Variants of an antibody Fv against an AlpA family phage regulatory protein

The target is an AlpA family phage regulatory protein from Burkholderiales.

Target sequence: MNIGMKPIYIDLPSVASVTSLSETTIQRLVRESQFPKPRQLSGNRVAWLVREVDEWSEARPISDLPPPMNTGARKKAA

Starting Fv, with VH and VL each numbered sequentially: VH: EVQLVQSGAEVKKPGSSVKVSCKASGGTFSSLKISWVRQAPGQGLEWMGVIYIYFDDTNYAQKFQGRVTITADESTSTAYMELSSLRSEDTAVYYCARRERRRSHFDYWGQGTLVTVSS VL: NFMLTQPHSVSESPGKTVTISCTRSSGNIGDLVVQWYQQRPGSAPTTVIYENKKRPSGVPDRFSGSIDSSSNSASLTISGLKTEDEADYYCQSFDASTTLLVFGGGTKLTVL

The two are predicted to dock like this:
Amino acid sequence: MNIGMKPIYIDLPSVASVTSLSETTIQRLVRESQFPKPRQLSGNRVAWLVREVDEWSEARPISDLPPPMNTGARKKAA
Amino acid sequence: EVQLVQSGAEVKKPGSSVKVSCKASGGTFSSLKISWVRQAPGQGLEWMGVIYIYFDDTNYAQKFQGRVTITADESTSTAYMELSSLRSEDTAVYYCARRERRRSHFDYWGQGTLVTVSS
Amino acid sequence: NFMLTQPHSVSESPGKTVTISCTRSSGNIGDLVVQWYQQRPGSAPTTVIYENKKRPSGVPDRFSGSIDSSSNSASLTISGLKTEDEADYYCQSFDASTTLLVFGGGTKLTVL
């Protein structure tokens, strides 16, 4: 995060970081029309408008689900 | 006290433009999102677009893309909506409405500005 | 891209309960954050429900909001109807992919 600067675009790793979602989840949500579409900046470079990610974040429903059940004392990534 | 005060009613001819102002008082103007919503006589609310003041950027409904321009002046805490190429079906009450960042609803609305387009 | 559909009008007697629906045309209503606005004749709209079911300060608890996945709709319920509740009511949400705002068509509530 750039303190004192307002980024216009952020890349997929940054979107994942600021939303607490995985990159795979974000790409799936884009395909399902449940997340803002990225913009093509040049060649194969894509990024997201910060204002669209911010607006998306403000439109999330509040969860009524109970906290997830603990599935174990530890999680081991594959 | 939070208020949105709009400019007065206007009568316009077809083909002209109108610019409506919306002065925001109370709170922090730079954190606001200000939308413009119109309502033709006897009809429902129609969202036209928004200015994100913090980002200095806009988003417009497709129906108004190319005809509407929304701007803001932070020094006067005033948002503006300009609609060009006016037609009789643009006769409506035009509202400004605000949202804070991190909020999903309009917490305050202006009093509305009647724009009448007639020859 | 979706629409929010409301009945054009509903009516009910004072003291009774009315429910106004807001049906999502495509996609799941549960993915939306829904607001409800009241507009009395000649006045600007005001918020009566936000974030599906929250009431702003000053809105009486006889106004409530809910989501129903089976009918793919949000609902505004007004119990103990008063003549002052006679107004137009609009639901509103956002399209997640475009970040554009969506209003329902509005419902005129007539109290007797």

All structures and effects on binding described here are computational predictions, not measurements.

The first mutant combines VH F55L in CDR-H2 with VL T99D in CDR-L3, and predicted affinity falls sharply. In the starting Fv, VH F55 rests against target V50, R51 and D54, and VL T99 against target E52 and E55. The mutant cannot be placed reliably on the target. Losing the aromatic ring or putting a carboxylate beside glutamates could each be responsible.

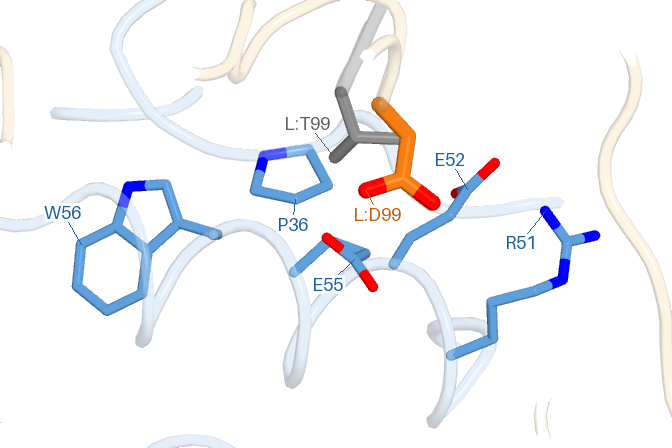
VL T99D, with the old side chain in gray, the new one in orange, and target P36, R51, E52, E55 and W56 in blue. Dashes in these pictures mark polar contacts in a single prediction; the text goes by what most predictions agree on, which may be fewer bonds.

VH F55W is expected to enhance affinity greatly. Tryptophan keeps the contacts with target V50, R51 and D54, reaches target K6 and hydrogen bonds to D54. Its larger ring and indole NH probably suit a site offering both packing surface and an acceptor. Polar contacts shift nearby, with VH R102 gaining a salt bridge to target E58 and VH K33 losing its bridge to target D54. This mutant becomes the parent sequence.

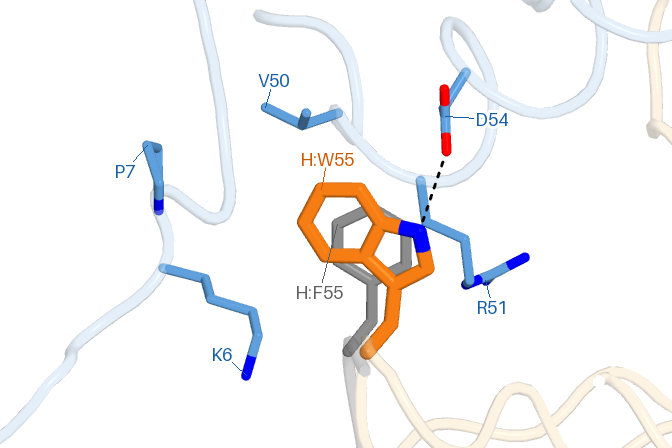
VH F55W with target K6, P7, V50, R51 and D54.

With VL L101W in CDR-L3, predicted affinity is essentially unchanged. The leucine has no consistent contact with the target, and the tryptophan only grazes target E55 and A59. Gains at VH R99 and VL F94 may be offset by losses at VL D31, L32 and S97. The parent sequence is retained.

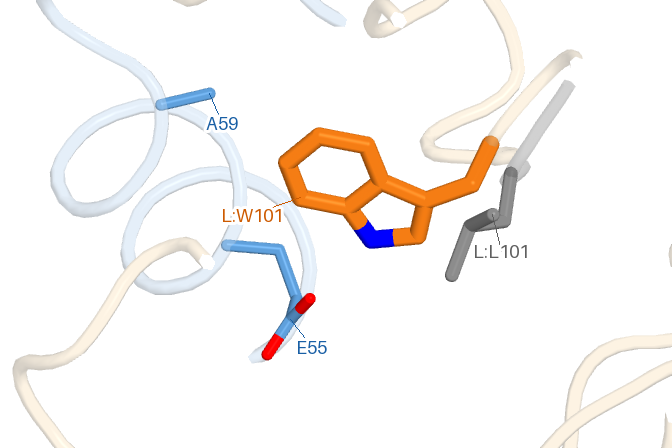
VL L101W with target E55 and A59.

Pairing VH K33R in CDR-H1 with VH Y52D in CDR-H2 is expected to reduce affinity severely. VH R33 forms salt bridges with target D54, E55 and E58. VH D52 still touches target R51, but lacks the tyrosine's packing against target E55 and brings a negative charge close to target D54. Repulsion and lost packing are plausible causes, although the mutations are not separated here.

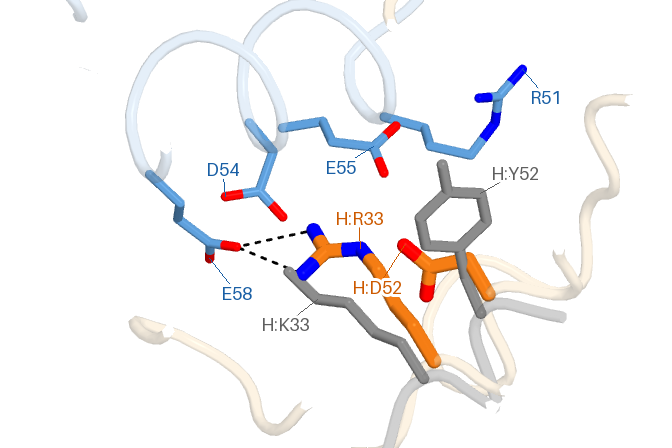
VH K33R and Y52D with target R51, D54, E55 and E58.

Predicted affinity falls steeply with VH R99Y in CDR-H3. The arginine forms a salt bridge with target E55, which the tyrosine hardly reaches, and the bridge from VH R102 to target D54 also disappears. A neutral ring appears to be a poor substitute for a long cationic side chain facing this acidic helix.

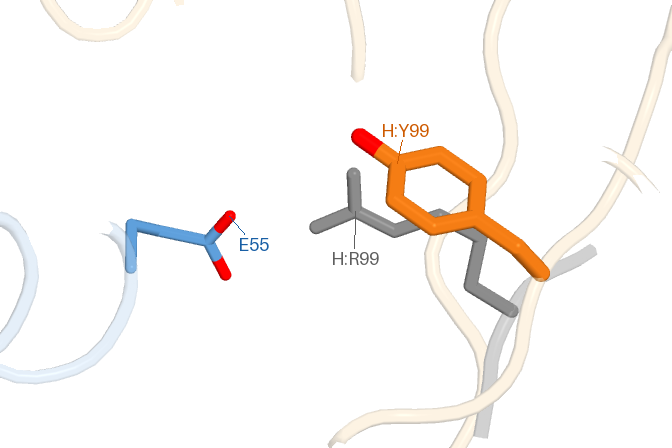
VH R99Y with target E55.

VH S104K, also in CDR-H3, is expected to reduce affinity greatly. The serine only brushes target E58 and A59, whereas the lysine packs against them without forming a salt bridge. Target E58 meanwhile loses its bridge to VH K33 and its backbone hydrogen bond with VH R102. The longer side chain may crowd existing partners, so added positive charge need not help even on an acidic surface.

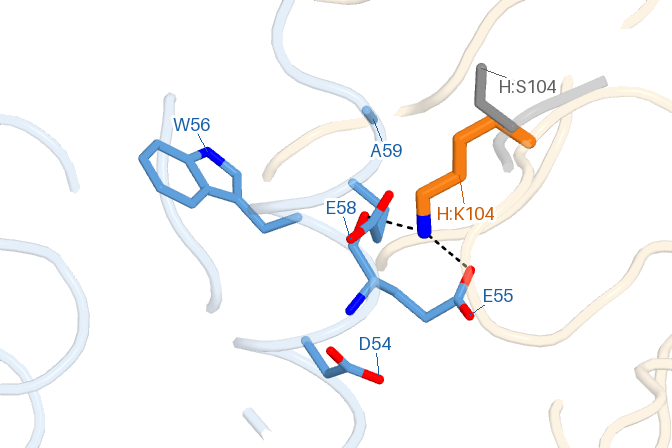
VH S104K with target D54, E55, W56, E58 and A59.

When VH W55R and VH D57Y are introduced together in CDR-H2, predicted affinity falls sharply. No dependable model of the complex emerges, so the new contacts are unknown. The mutations remove both the indole that lies against target K6, V50, R51 and D54 and the carboxylate that pairs with target R51. Either loss could matter, as could a new positive charge near the target's basic residues.

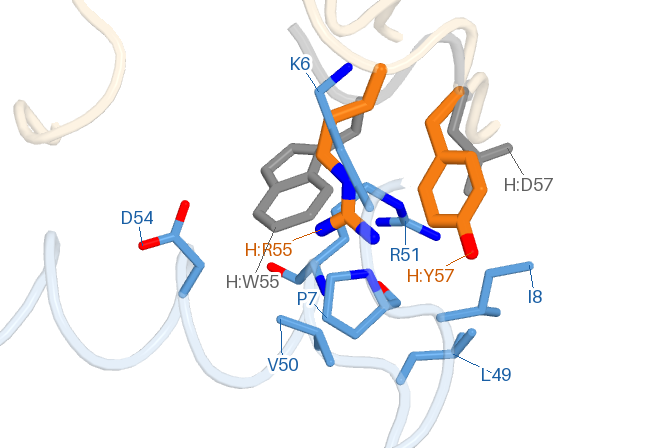
VH W55R and D57Y, laid onto the pose of the parent sequence, with target K6, P7, I8, L49, V50, R51 and D54.

VH Y52N on its own brings a large fall in predicted affinity. The tyrosine lies against target R51 and E55, and with asparagine the binding orientation becomes uncertain. Since asparagine is neutral, losing the ring seems costly even without the charge repulsion suspected for aspartate.

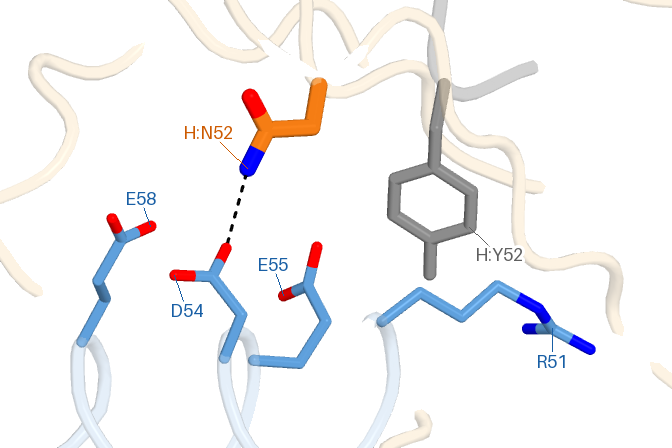
VH Y52N with target R51, D54, E55 and E58.

The CDR-H3 mutation VH R102K leaves predicted affinity about level and is not carried forward. Lysine preserves the backbone hydrogen bond to target E58 but gives up the arginine's salt bridges to target D54 and E58. Those bridges apparently add little, at least while the position stays positively charged.

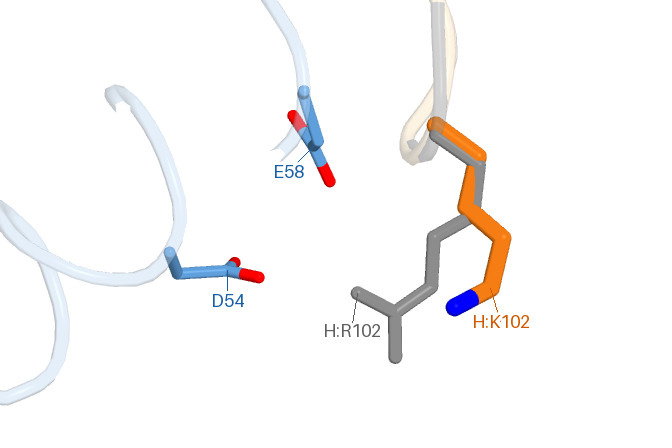
VH R102K with target D54 and E58.

In CDR-L3, VL A96Y is expected to reduce affinity severely. The alanine sits against target Q34, and the tyrosine mutant yields no trustworthy binding geometry. A site that accommodates a methyl group may have no room for a phenol ring.

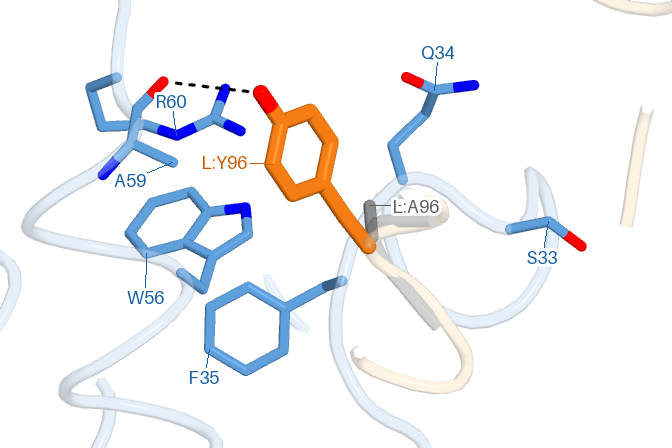
VL A96Y with target S33, Q34, F35, W56, A59 and R60.

Predicted affinity rises with VL L32N in CDR-L1. The leucine's packing against target A59 and R60 gives way to a hydrogen bond with R60, suggesting that an amide better suits this spot where the target helix turns into a loop. In addition, VH R99 gains a salt bridge to target E58, and VL F94 settles against target E55 and W56. The mutation joins VH F55W in the parent sequence.

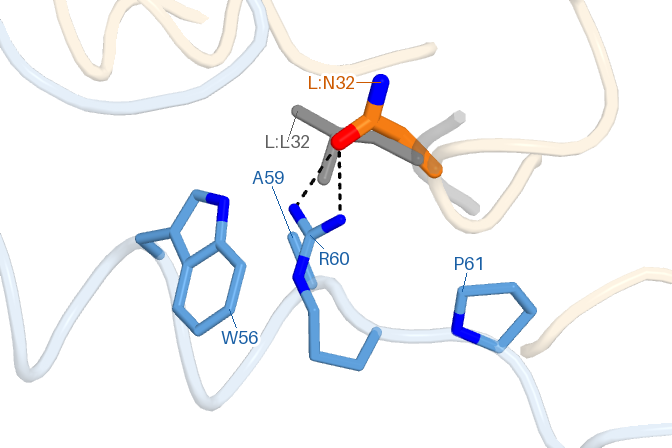
VL L32N with target W56, A59, R60 and P61.

VH D57E has no appreciable effect on predicted affinity. Either acid lies against target R51 and forms a salt bridge with it, so the extra methylene seems to be tolerated. A new hydrogen bond from VL T99 to target R51 brings no evident benefit, and the parent sequence keeps aspartate.

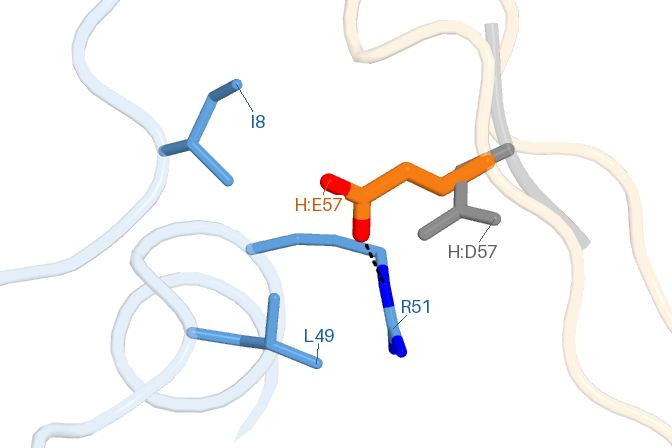
VH D57E with target I8, L49 and R51.

Together, VL D31N in CDR-L1 and VL L101W are expected to enhance affinity. VL N31 keeps the aspartate's hydrogen bond to target Q34 and its backbone hydrogen bond to target R60, while VL W101 now rests on target A59. Removing a negative charge may help near an acidic surface, and the added packing may contribute. However, VL L101W alone makes little difference in the earlier background and VL D31N is not tested alone, so the credit cannot be assigned. Both enter the parent sequence.

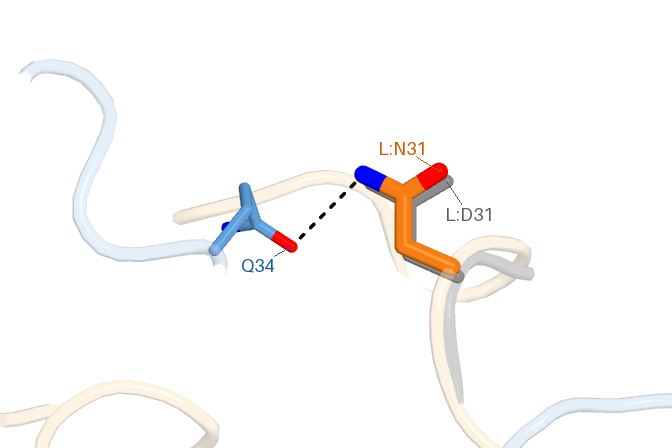
VL D31N with target Q34.

Predicted affinity holds roughly steady with VH R101S in CDR-H3. The arginine's salt bridge to target D54 is replaced by a marginal contact with target E58, and VH W55 loses its hydrogen bond to target D54. Neither lost interaction appears essential in this background. The parent sequence is unchanged.

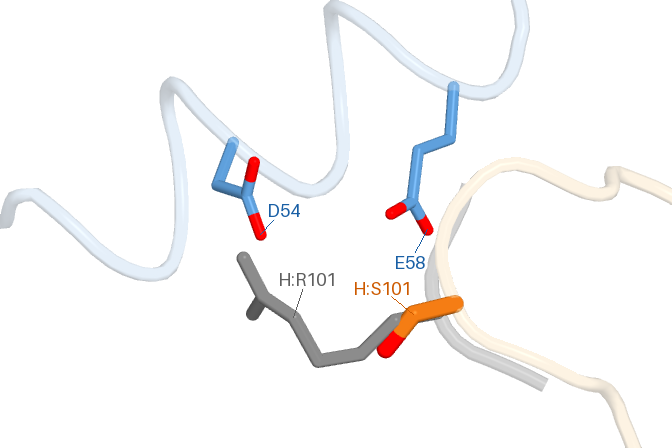
VH R101S with target D54 and E58.

For the mutant carrying VH K33R and VH R102M, predicted affinity falls. VH K33 packs against target E55 and pairs with E55 and E58, whereas arginine leaves E55 and pairs with target D54 and E58. VH M102 retains only the backbone hydrogen bond to target E58. The shifted pairing, the lost positive charge or both may account for the decline.

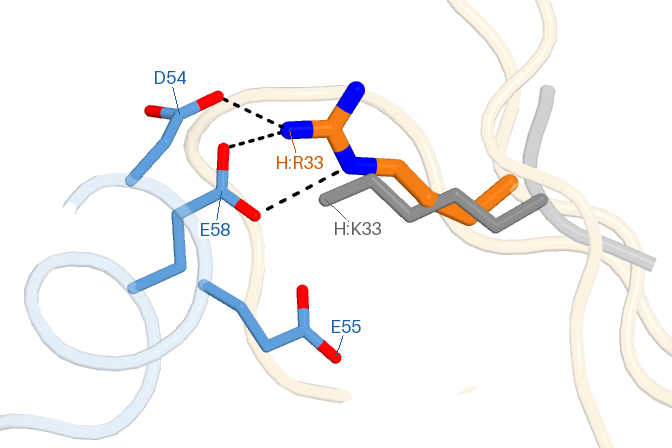
VH K33R with target D54, E55 and E58.

VH R99H is expected to reduce affinity. Histidine makes only glancing contact with target E55, in place of the arginine's salt bridges to target E55 and E58. It is shorter and mostly uncharged at neutral pH, so this result, like that for tyrosine, suggests a need for positive charge on a long side chain.

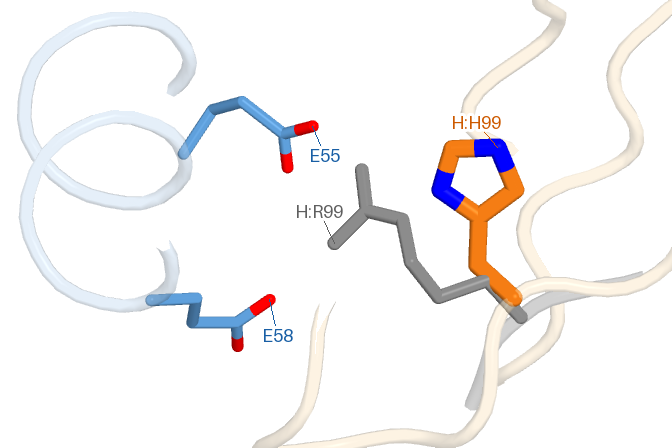
VH R99H with target E55 and E58.

Combining VH Y52Q with VH R102Y makes predicted affinity fall steeply. VH Q52 hydrogen bonds to target E55 but lacks the ring's packing against target R51 and E55. VH Y102 keeps the backbone hydrogen bond to target E58 and loses the salt bridges. The result fits the other replacements of VH Y52, though the second mutation may share the cost.

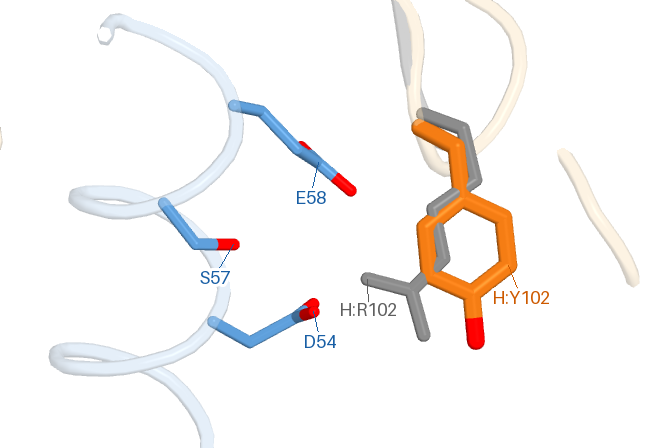
VH R102Y with target D54, S57 and E58.

VH R101K with VL G27H in CDR-L1 leaves predicted affinity much the same. The lysine gives up the salt bridge to target D54 and only skims target E58, while the histidine meets target Q34, where glycine has no stable contact. The effects may be small or may cancel, and neither mutation is kept.

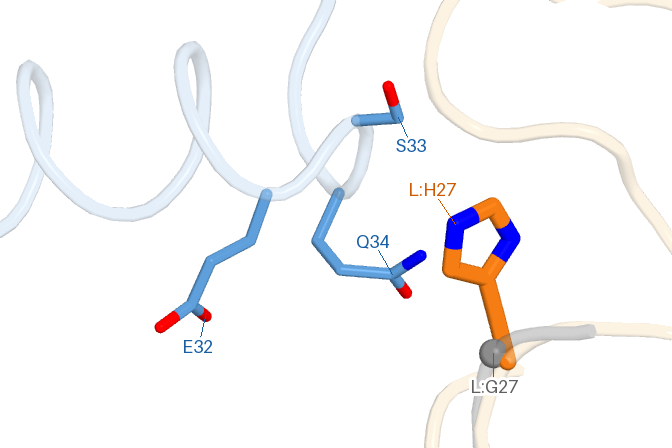
VL G27H with target E32, S33 and Q34.

The best design overall carries VH F55W and VL D31N, L32N and L101W. Its interface is modelled with confidence, and its predicted affinity is far above that of the starting Fv.

Final sequence: VH: EVQLVQSGAEVKKPGSSVKVSCKASGGTFSSLKISWVRQAPGQGLEWMGVIYIYWDDTNYAQKFQGRVTITADESTSTAYMELSSLRSEDTAVYYCARRERRRSHFDYWGQGTLVTVSS VL: NFMLTQPHSVSESPGKTVTISCTRSSGNIGNNVVQWYQQRPGSAPTTVIYENKKRPSGVPDRFSGSIDSSSNSASLTISGLKTEDEADYYCQSFDASTTLWVFGGGTKLTVL

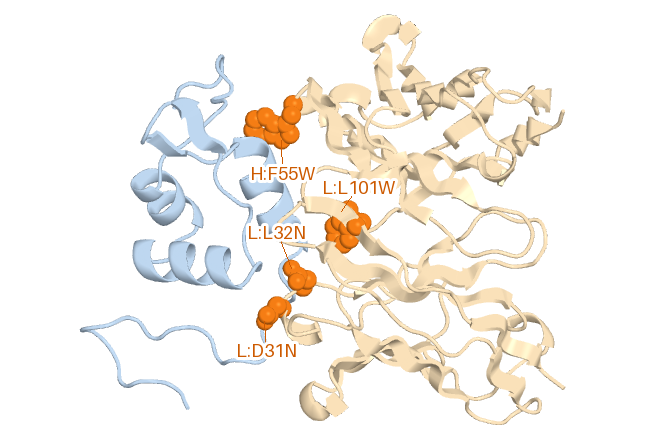
The whole final complex, with the target in pale blue, the Fv in pale orange and the side chains that differ from the start as orange spheres.

The predictions favor a binder that meets the target helix from V50 to A59 with aromatic packing and well-placed charges. In CDR-H2, this means tryptophan at VH 55 against target K6, V50, R51 and D54, tyrosine at VH 52 against target R51 and E55, and either acid at VH 57 opposite target R51. Target E55 and E58 are best served by arginine at VH 99, alongside lysine at VH 33, although the evidence for that lysine comes only from paired mutations. The salt bridges of VH R101 and R102 appear more dispensable.

On VL, the predictions favor neutral amides at positions 31 and 32, hydrogen bonding to target Q34 and R60, and a small residue at position 96. Tryptophan at VL 101, against target A59, is favored in combination with those amides. The predictions argue against replacing the aromatics at VH 52 and 55 with polar or charged residues, removing the charge at VH 99, and adding bulk at VH 104 or VL 96.